Antibody substitutions against a Bacteroidales discoidin domain-containing protein

The target is a discoidin domain-containing protein from Bacteroidales, and this sequence may be just one domain of it: MNKQYQYNGVTTLTDGLKGNGNYKTGRWIAFYRNDMDVTIDLQQPTEISSVAFTTCVEKGDWVFDARGFTVEVSDDGNNFTEVASEEYPAMKESDRNGLYEHKLTFTLVQARYVRVLVPSEKSIPQWHGGRGNSGFLFVDEVTIE

The binder is an antibody Fv that starts as: VH: QVQLQQSGPELVRPGASVKMSCKASGYDFTDSSIHWVKQRPGQALEWIGMIRPYSDETTLNQKFRGKATLNVDKSSNTAYMQLSSLTSEDSAVYYCARRKDMVLYWGQGTTLTVSS VL: DIQMTQSPASLSASVGETVTITCRASENIYKFLTWYQQKQGKSPQLLVYNANNLAEGVPSRFSGSGSGTQFSLKINSLQPEDFGGYFCQHPGPTADTFGGGTKLEVK

Modelled complex:
């Protein structure tokens, strides 16, 4: 069974965003000085092999891309096993504003709970006028397939 | 050398529409959001909305939903705002501003007069 | 939505006096608070950004302070050119919120 979970408008994965200091702004869930760390309950054991999300980058508003992406899974919601992980370099001055798609694919696994960890930028690069400050992380939609 | 040049004054009749422009120069147009702000004579500034030129993402203050429409033309580095169904309440100075490093940098304003 | 409450709405003072204008945010906005001056008939001009950084060319008699929800703009030893309008602004990542403004008039 393939289900998509969304963090925009009228469709929101609210169970995974509690108590994290995040907030909603337009179509985006925003994180500042904080990482996206959400746990999604698929409601039943489900076969999955990928997780994806979209970010927005607007460097003039201190909105920067993710610094990493980790997926963990669990049957009981307490004991999680990492199934995929990736680190991203800090954005370069040549990187354009726009939407950025991030996807991790992994060997098919059955899980009920999926934990998605997406670190935000904590130290804006030296080429930027906001250097040394934390950036905002904007996430639109998390898709689990 | 950074500049936002806004279109000239408008005198219009009630019920009409008007389209204002804001031409950017001196910076990469896609690196900053463009914001629109209303100021009636003797009144506080009122945020209308913003547009992100690269993605065309628009956010409007709920008060201006159905009143204001924001657009950009990246090939000419120009932002536009259209106001519809004008009334005397729409008579104001309208500013565009770019956001850089969390600070607004303002154009010179466009005066709109909606007269009977 | 974040609300900005600016006070006072109007203020009378003499040249040479020291005045303070305040803004309160309805929730924690860290140091994301900007002060602008607006002379009659002109667009706003940047004074202070990130709560306490003076913009280039702004006289040192201006200073900003605060963080979280409480912010102040202080003008020491007022000069004739300092009379006019003052506004605070919270620059959110997708929206802006303005204080109601302060009209600073000569007594």
């Amino acid at each position: 069974m393939n289900k998509q979970y969304q963090y925009n408008g009228v469709t929101t994965l609210t169970d995974g965003l509690k108590g994290n200091g995040n907030y909603k702004t337009g179509r985006w869930i925003a994180f500042y000085r904080n990482d996206m760390d959400v746990t999604i309950d698929l409601q039943q054991p489900t076969e999955i092999s990928s997780v994806a999300f979209t970010t927005c980058v607007e460097k003039g508003d201190w909105v920067f891309d993710a610094r990493g992406f980790t997926v963990e899974v669990s049957d009981d919601g307490n004991n999680f096993t990492e199934v995929a992980s990736e680190e991203y370099p800090a954005m370069k001055e040549s990187d354009r504003n726009g939407l950025y798609e991030h996807k991790l694919t992994f060997t098919l696994v059955q899980a009920r709970y999926v934990r998605v960890l997406v670190p935000s930028e904590k130290s804006i690069p030296q080429w930027h006028g906001g250097r040394g400050n934390s950036g905002f992380l904007f996430v639109d939609e998390v898709t689990i397939e | 050398q950074v500049q936002l040049q806004q279109s000239g004054p408008e005198l219009v009749r009630p019920g009409a529409s008007v389209k204002m422009s804001c031409k950017a120069s001196g910076y990469d147009f896609t690196d900053s959001s463009i914001h629109w702000v209303k100021q009636r004579p003797g009144q506080a500034l009122e945020w209308i909305g913003m547009i992100r030129p690269y993605s065309d993402e628009t956010t409007l203050n709920q008060k201006f939903r159905g009143k204001a429409t924001l657009n950009v033309d990246k090939s000419s580095n120009t932002a536009y705002m259209q106001l519809s169904s004008l009334t005397s309440e729409d008579s104001a100075v309208y500013y565009c501003a770019r956001r850089k490093d969390m600070v607004l940098y303002w154009g010179q304003g466009t005066t709109l007069t909606v007269s009977s | 939505d974040i609300q900005m409450t600016q006070s006072p709405a109007s203020l009378s003072a003499s040249v040479g006096e020291t005045v303070t204008i305040t803004c309160r945010a309805s929730e924690n906005i860290y140091k994301f608070l900007t002060w602008y001056q607006q002379k009659q008939g002109k667009s706003p001009q940047l004074l202070v950004y990130n709560a306490n950084n003076l913009a280039e060319g702004v006289p040192s008699r201006f200073s900003g302070s605060g963080s979280g929800t409480q912010f102040s703009l202080k003008i020491n030893s007022l000069q004739p050119e300092d009379f006019g309008g003052y506004f605070c602004q919270h620059p959110g990542p997708t929206a802006d919120t303005f204080g109601g403004g302060t009209k600073l008039e000569v007594k």

The site centres on a target loop, E58 to V63, rich in charged residues. Around it lie the R96 to L99 stretch and aromatic side chains such as W28, Y32, F136 and F138. Residues are numbered sequentially along each chain, not by an antibody scheme.

All structures and binding changes here are computational predictions, not experimental observations. Each mutant is built on and compared with the template, the best design up to that point.

1. What does heavy S33P/R52K do? It ranks far lower than the template. Heavy R52 forms salt bridges with target E58 and D61, and heavy S33 lies at the edge of the same pair. The mutant cannot be placed reliably, so its contacts are unknown. Lysine keeps the charge but lacks arginine's broad hydrogen-bonding head, and proline may strain CDR-H1, so either could be responsible.

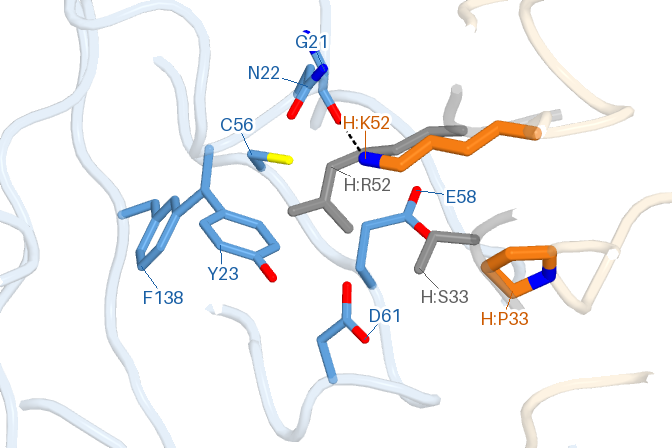
Heavy S33P/R52K near target C56, E58 and D61, with old side chains gray, new ones orange and target residues blue. In every panel, a dashed line is a polar contact in that particular model; the discussion ignores those that don't recur across predictions.

2. How does heavy D28M/T30Q fare? Its rank is about the same. Both CDR-H1 positions only graze target R96, and position 30 also brushes target N97. The longer side chains add no firmer contact.

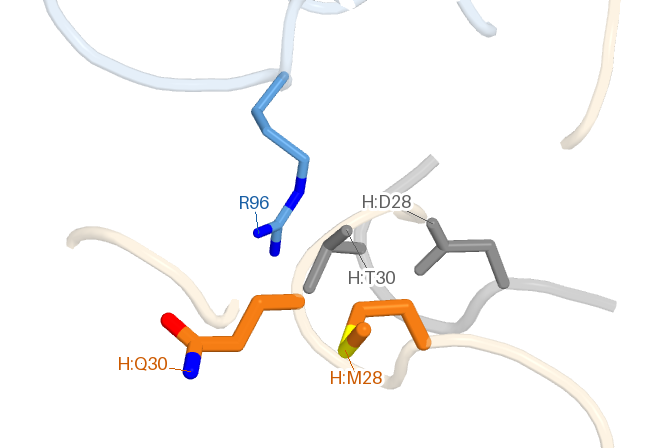
Heavy D28M/T30Q beside target R96.

3. What happens with heavy E57L and light P93D/T94N? Predicted affinity falls sharply. In the template, heavy E57 hydrogen-bonds to target W28, light P93 rests against target F136 and F138, and light T94 touches F138 and bonds to target T25. No trustworthy structure emerges for the mutant. Leucine cannot make the W28 bond and aspartate is a poor partner for phenylalanines, but their effects cannot be separated.

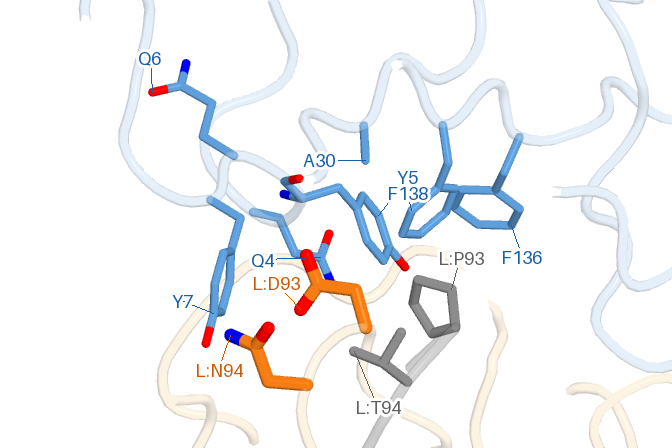
Light P93D/T94N with target Y5, F136 and F138.

4. What about heavy D31R with light N50K/T94S? This mutant ranks much lower. Heavy D31 pairs with target K59, light N50 skims target W62, and light T94 meets target T25 and F138. The new binding geometry is uncertain. Arginine facing K59 would turn attraction into repulsion, a plausible cause, though it is not tested alone.

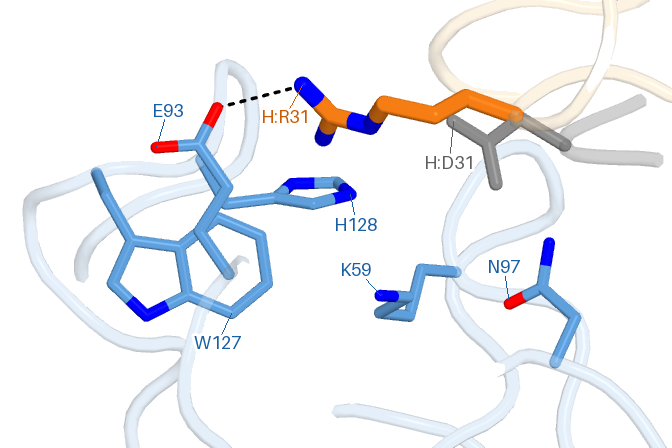
Heavy D31R near target K59, N97 and H128.

5. Where does heavy M102I with light Y30W rank? It comes out level with the template. Heavy I102 keeps methionine's contact with target W62, loses that with D61 and adds a backbone bond to G60. Light W30 lies against target Y32 and R33, as tyrosine does. The binder shifts, gaining contacts with target R96, G60 and H128 but losing heavy E57's bond to W28, and these may cancel out.

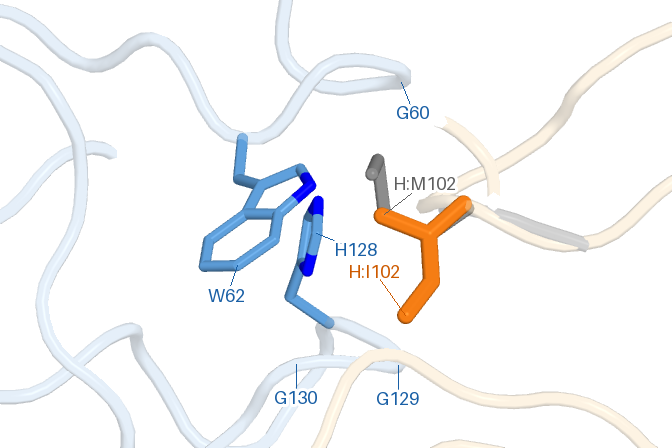
Heavy M102I near target G60 and W62, with the old binder laid onto the new pose.

6. What is the effect of heavy D31E/R99H? It is expected to enhance affinity, and the mutant becomes the template. Heavy E31, one carbon longer than aspartate, keeps the salt bridge to target K59 and now touches and hydrogen-bonds with target N97. In CDR-H3, R99 only brushes target G60 and D61, whereas H99 sits against D61 and bonds to it. Heavy S33 and light K31 also gain bonds, to target E58 and N133. Either substitution could supply the benefit.

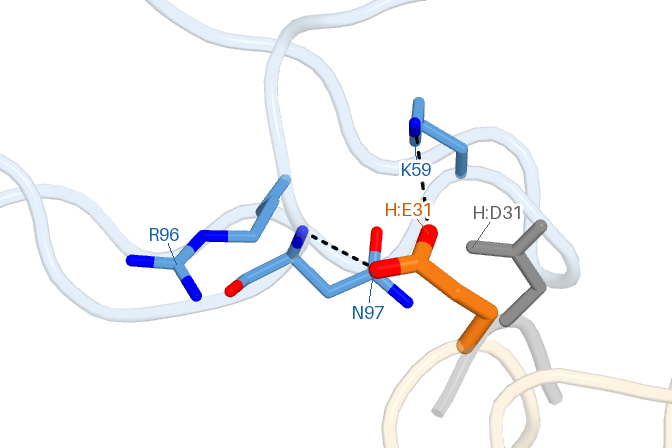
Heavy D31E with target K59, R96 and N97.

7. How does heavy S32L with light T94V compare? It ranks higher, and both substitutions are carried forward. Light V94 gives up threonine's bond and contact with target T25 but stays against F138, a ring that should suit a nonpolar neighbour. Heavy position 32 remains marginal to the interface, and heavy D101 gains contact with target G129. These small changes do not clearly explain the gain.

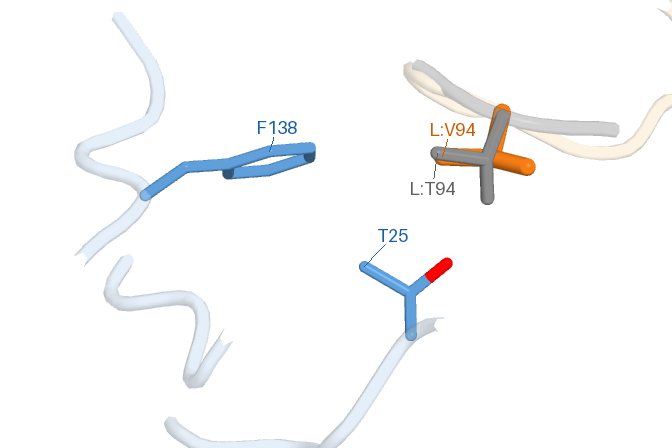
Light T94V beside target T25 and F138.

8. What follows from heavy R52Y/Y54F? A large reduction in affinity is predicted. Heavy Y52 still touches target E58 and hydrogen-bonds to D61, but both salt bridges and the contact with C56 disappear. The binder shifts, and position 54 moves from target N97 and G98 to R96 and N97. A neutral ring is probably a poor replacement for a positive charge between two acids.

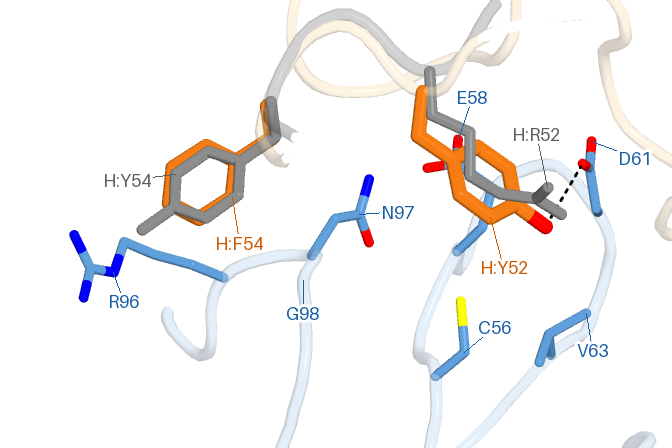
Heavy R52Y/Y54F with target E58, D61, R96 and N97.

9. What does heavy K100P/D101S bring? Its rank drops steeply. Position 100 only grazes target G60 either way. Heavy S101 keeps the backbone bond to G60 and trades contact with target G129 for a hydrogen bond to W62. The contacts do not account for so large a drop; proline may distort CDR-H3, or the lost charges may matter.

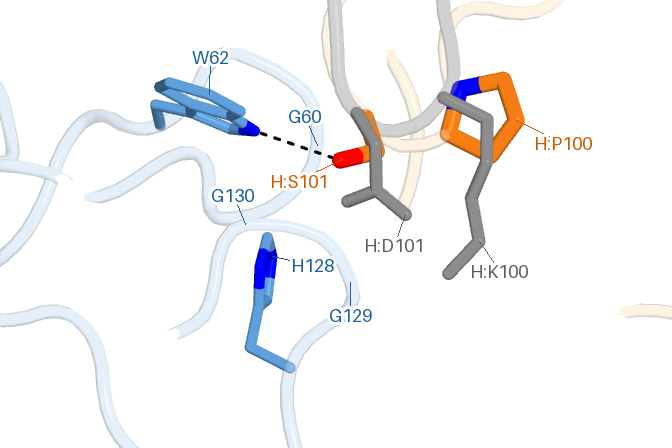
Heavy K100P/D101S near target G60, W62 and G129.

10. How does heavy R52Y fare alongside light K31Q/A95Y? The combination ranks lower. Heavy Y52 again exchanges the salt bridges for a hydrogen bond to target D61. Neither light position has a lasting contact in the template; now Q31 bonds to target Y32 and R33, and Y95 brushes target Y5. The shifted binder gains bonds to target R96 and W62, but heavy T30 loses its bond to N97 and heavy M102 lets go of G60 and D61.

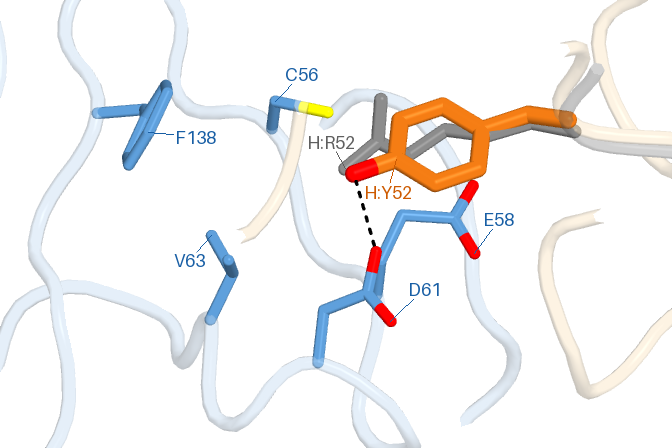
Heavy R52Y with target C56, E58 and D61.

11. What about heavy R52Y/Y54F with light K31Q? It is expected to reduce affinity greatly. Light Q31 reaches target R33, but heavy Y52 retains only its contact with target E58, and heavy F54 again slides toward R96. Backbone bonds to target N97 and G60 are lost. The outcome resembles mutant 8, so glutamine offers no evident rescue.

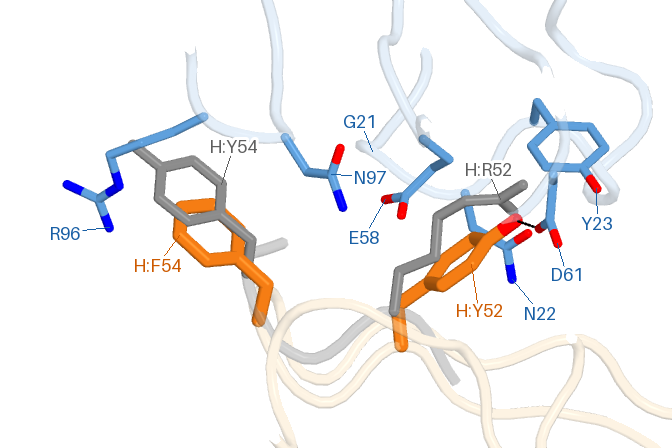
Heavy R52Y/Y54F near target E58, D61, R96 and N97.

12. What does light K31Q/A95Y do by itself? The ranking is essentially unchanged. Light Q31 bonds to target N133, while light Y95 lies against target T14 and D15 and bonds to the D15 backbone. These new peripheral contacts bring no net gain. Mutant 10 differs only by heavy R52Y, which ties its decline to that substitution.

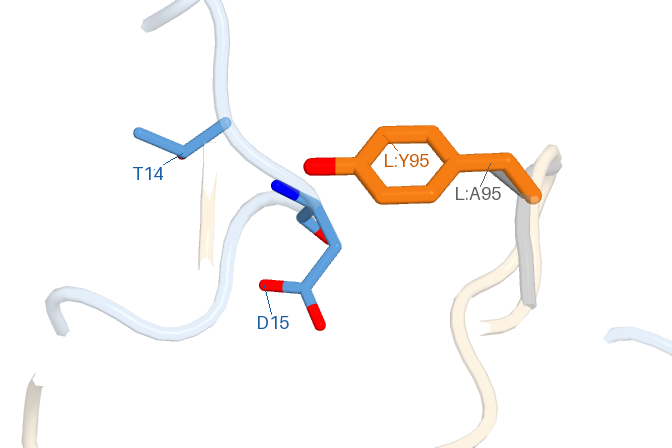
Light A95Y beside target T14 and D15.

13. What comes of heavy S33T/Y54F with light A95Y? This mutant ranks higher and becomes the template. Heavy T33 trades serine's hydrogen bond to target D61 for close contact with E58. Heavy F54 keeps target N97 and G98 and adds L99, a nonpolar partner that may suit a ring without a hydroxyl. Light Y95 makes no lasting contact. The credit cannot be divided, but F54, also present in mutants 8 and 11, is evidently acceptable here with heavy R52 intact.

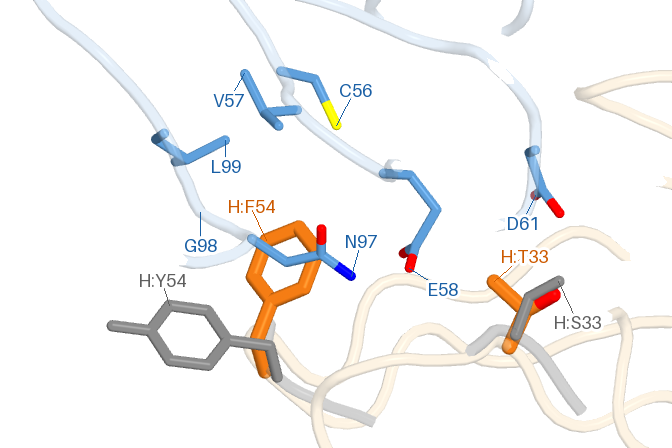
Heavy S33T/Y54F with target E58, D61, N97, G98 and L99.

14. What is the result of heavy F54Y with light F32N? Predicted affinity goes down. Heavy Y54 bonds to the backbone of target V57 but loses L99. Light F32 nestles among target Y32, W62 and F136, whereas asparagine offers only a hydrogen bond to Y32. Losing that aromatic cluster is a likely cost, although the restored tyrosine may contribute.

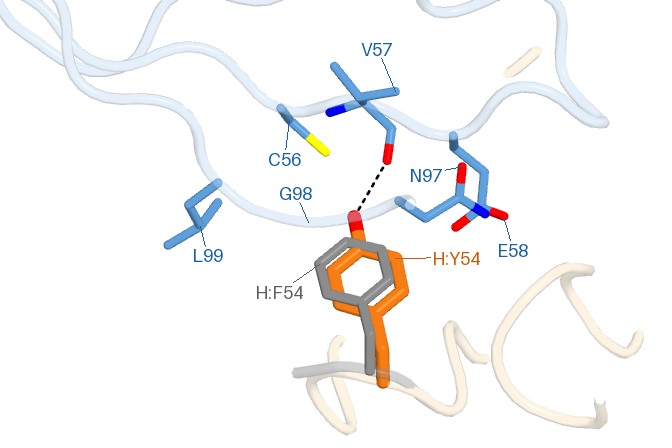
Heavy F54Y near target V57, N97, G98 and L99.

15. Where does heavy R52S with light Y30I stand? It ranks far lower. Heavy S52 hydrogen-bonds to target E58 but cannot replace the salt bridges. Light I30 keeps tyrosine's contacts with target Y32 and R33. As the binder shifts, heavy F54 leaves target L99, heavy M102 loses its bond to G60 and light F32 leaves F136. The missing arginine is the likelier cause.

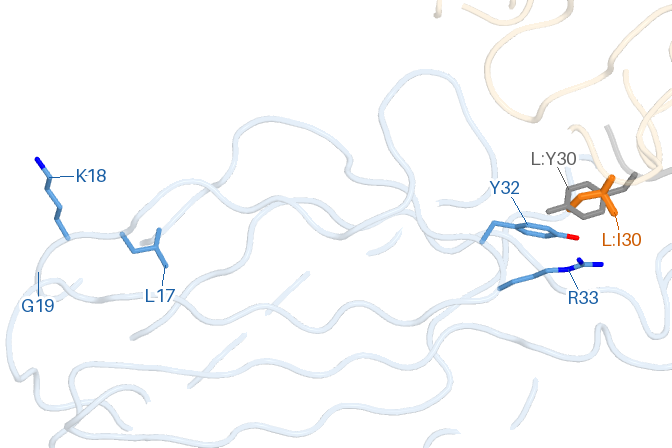
Light Y30I beside target Y32 and R33.

16. What happens with heavy D28N/R52F and light N50S? Affinity is expected to fall substantially. Heavy D28, which in this template forms a salt bridge with target R96, loses it as asparagine. Heavy F52 leaves target C56, E58 and D61 for N97, and light S50 loses a faint touch on target W62. The binder moves, breaking heavy T30's bonds and heavy E31's bridge to target K59. Much of the charge pairing is gone, which probably explains the drop.

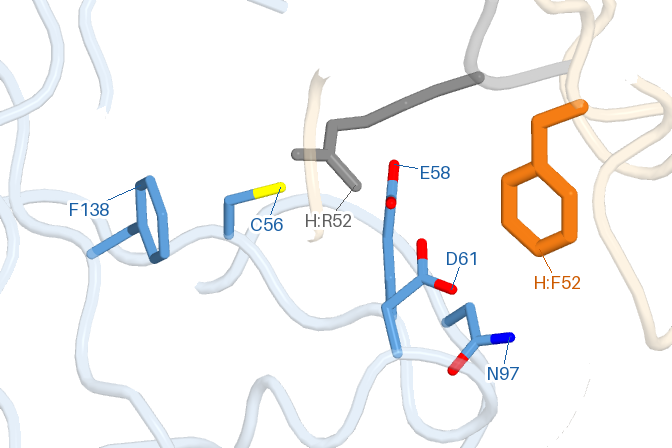
Heavy D28N/R52F is shown at position 52, with target E58, D61 and N97.

The best design overall is mutant 13, which carries heavy D31E/S32L/S33T/Y54F/R99H and light T94V/A95Y. It ranks far higher than the starting antibody, and its interface is predicted with confidence: VH: QVQLQQSGPELVRPGASVKMSCKASGYDFTELTIHWVKQRPGQALEWIGMIRPFSDETTLNQKFRGKATLNVDKSSNTAYMQLSSLTSEDSAVYYCARHKDMVLYWGQGTTLTVSS VL: DIQMTQSPASLSASVGETVTITCRASENIYKFLTWYQQKQGKSPQLLVYNANNLAEGVPSRFSGSGSGTQFSLKINSLQPEDFGGYFCQHPGPVYDTFGGGTKLEVK

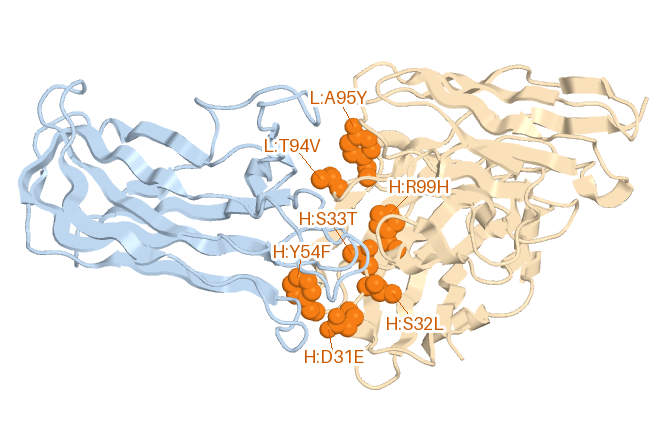
The final complex, with the target pale blue, the binder pale orange and side chains that differ from the start as orange spheres.

What does this target want from a binder? The predictions favor matched charges, above all arginine at heavy 52 to bridge target E58 and D61. Acidic residues at heavy 31 and 28 face target K59 and R96, with glutamate at 31 also reaching N97. Histidine at heavy 99 bonds to target D61, heavy T30 to R96 and N97, and heavy E57 to W28, while the backbone of heavy 101 and 102 holds G60.

Around this polar core, the predictions favor aromatic and nonpolar side chains: heavy F54 by target L99, light F32 among target Y32, W62 and F136, and light P93 and V94 against target F138. Heavy 102 and light 30 appear to tolerate similar bulky residues.

The main thing to avoid is replacing heavy R52, since every mutant that does so ranks lower. A positive charge at heavy 31, proline at heavy 33 or 100, and polar residues at light 32 or 93 are also suspect, though each is tested only in combination. Extra hydrogen bonds at the rim are not predicted to make up for a lost central salt bridge.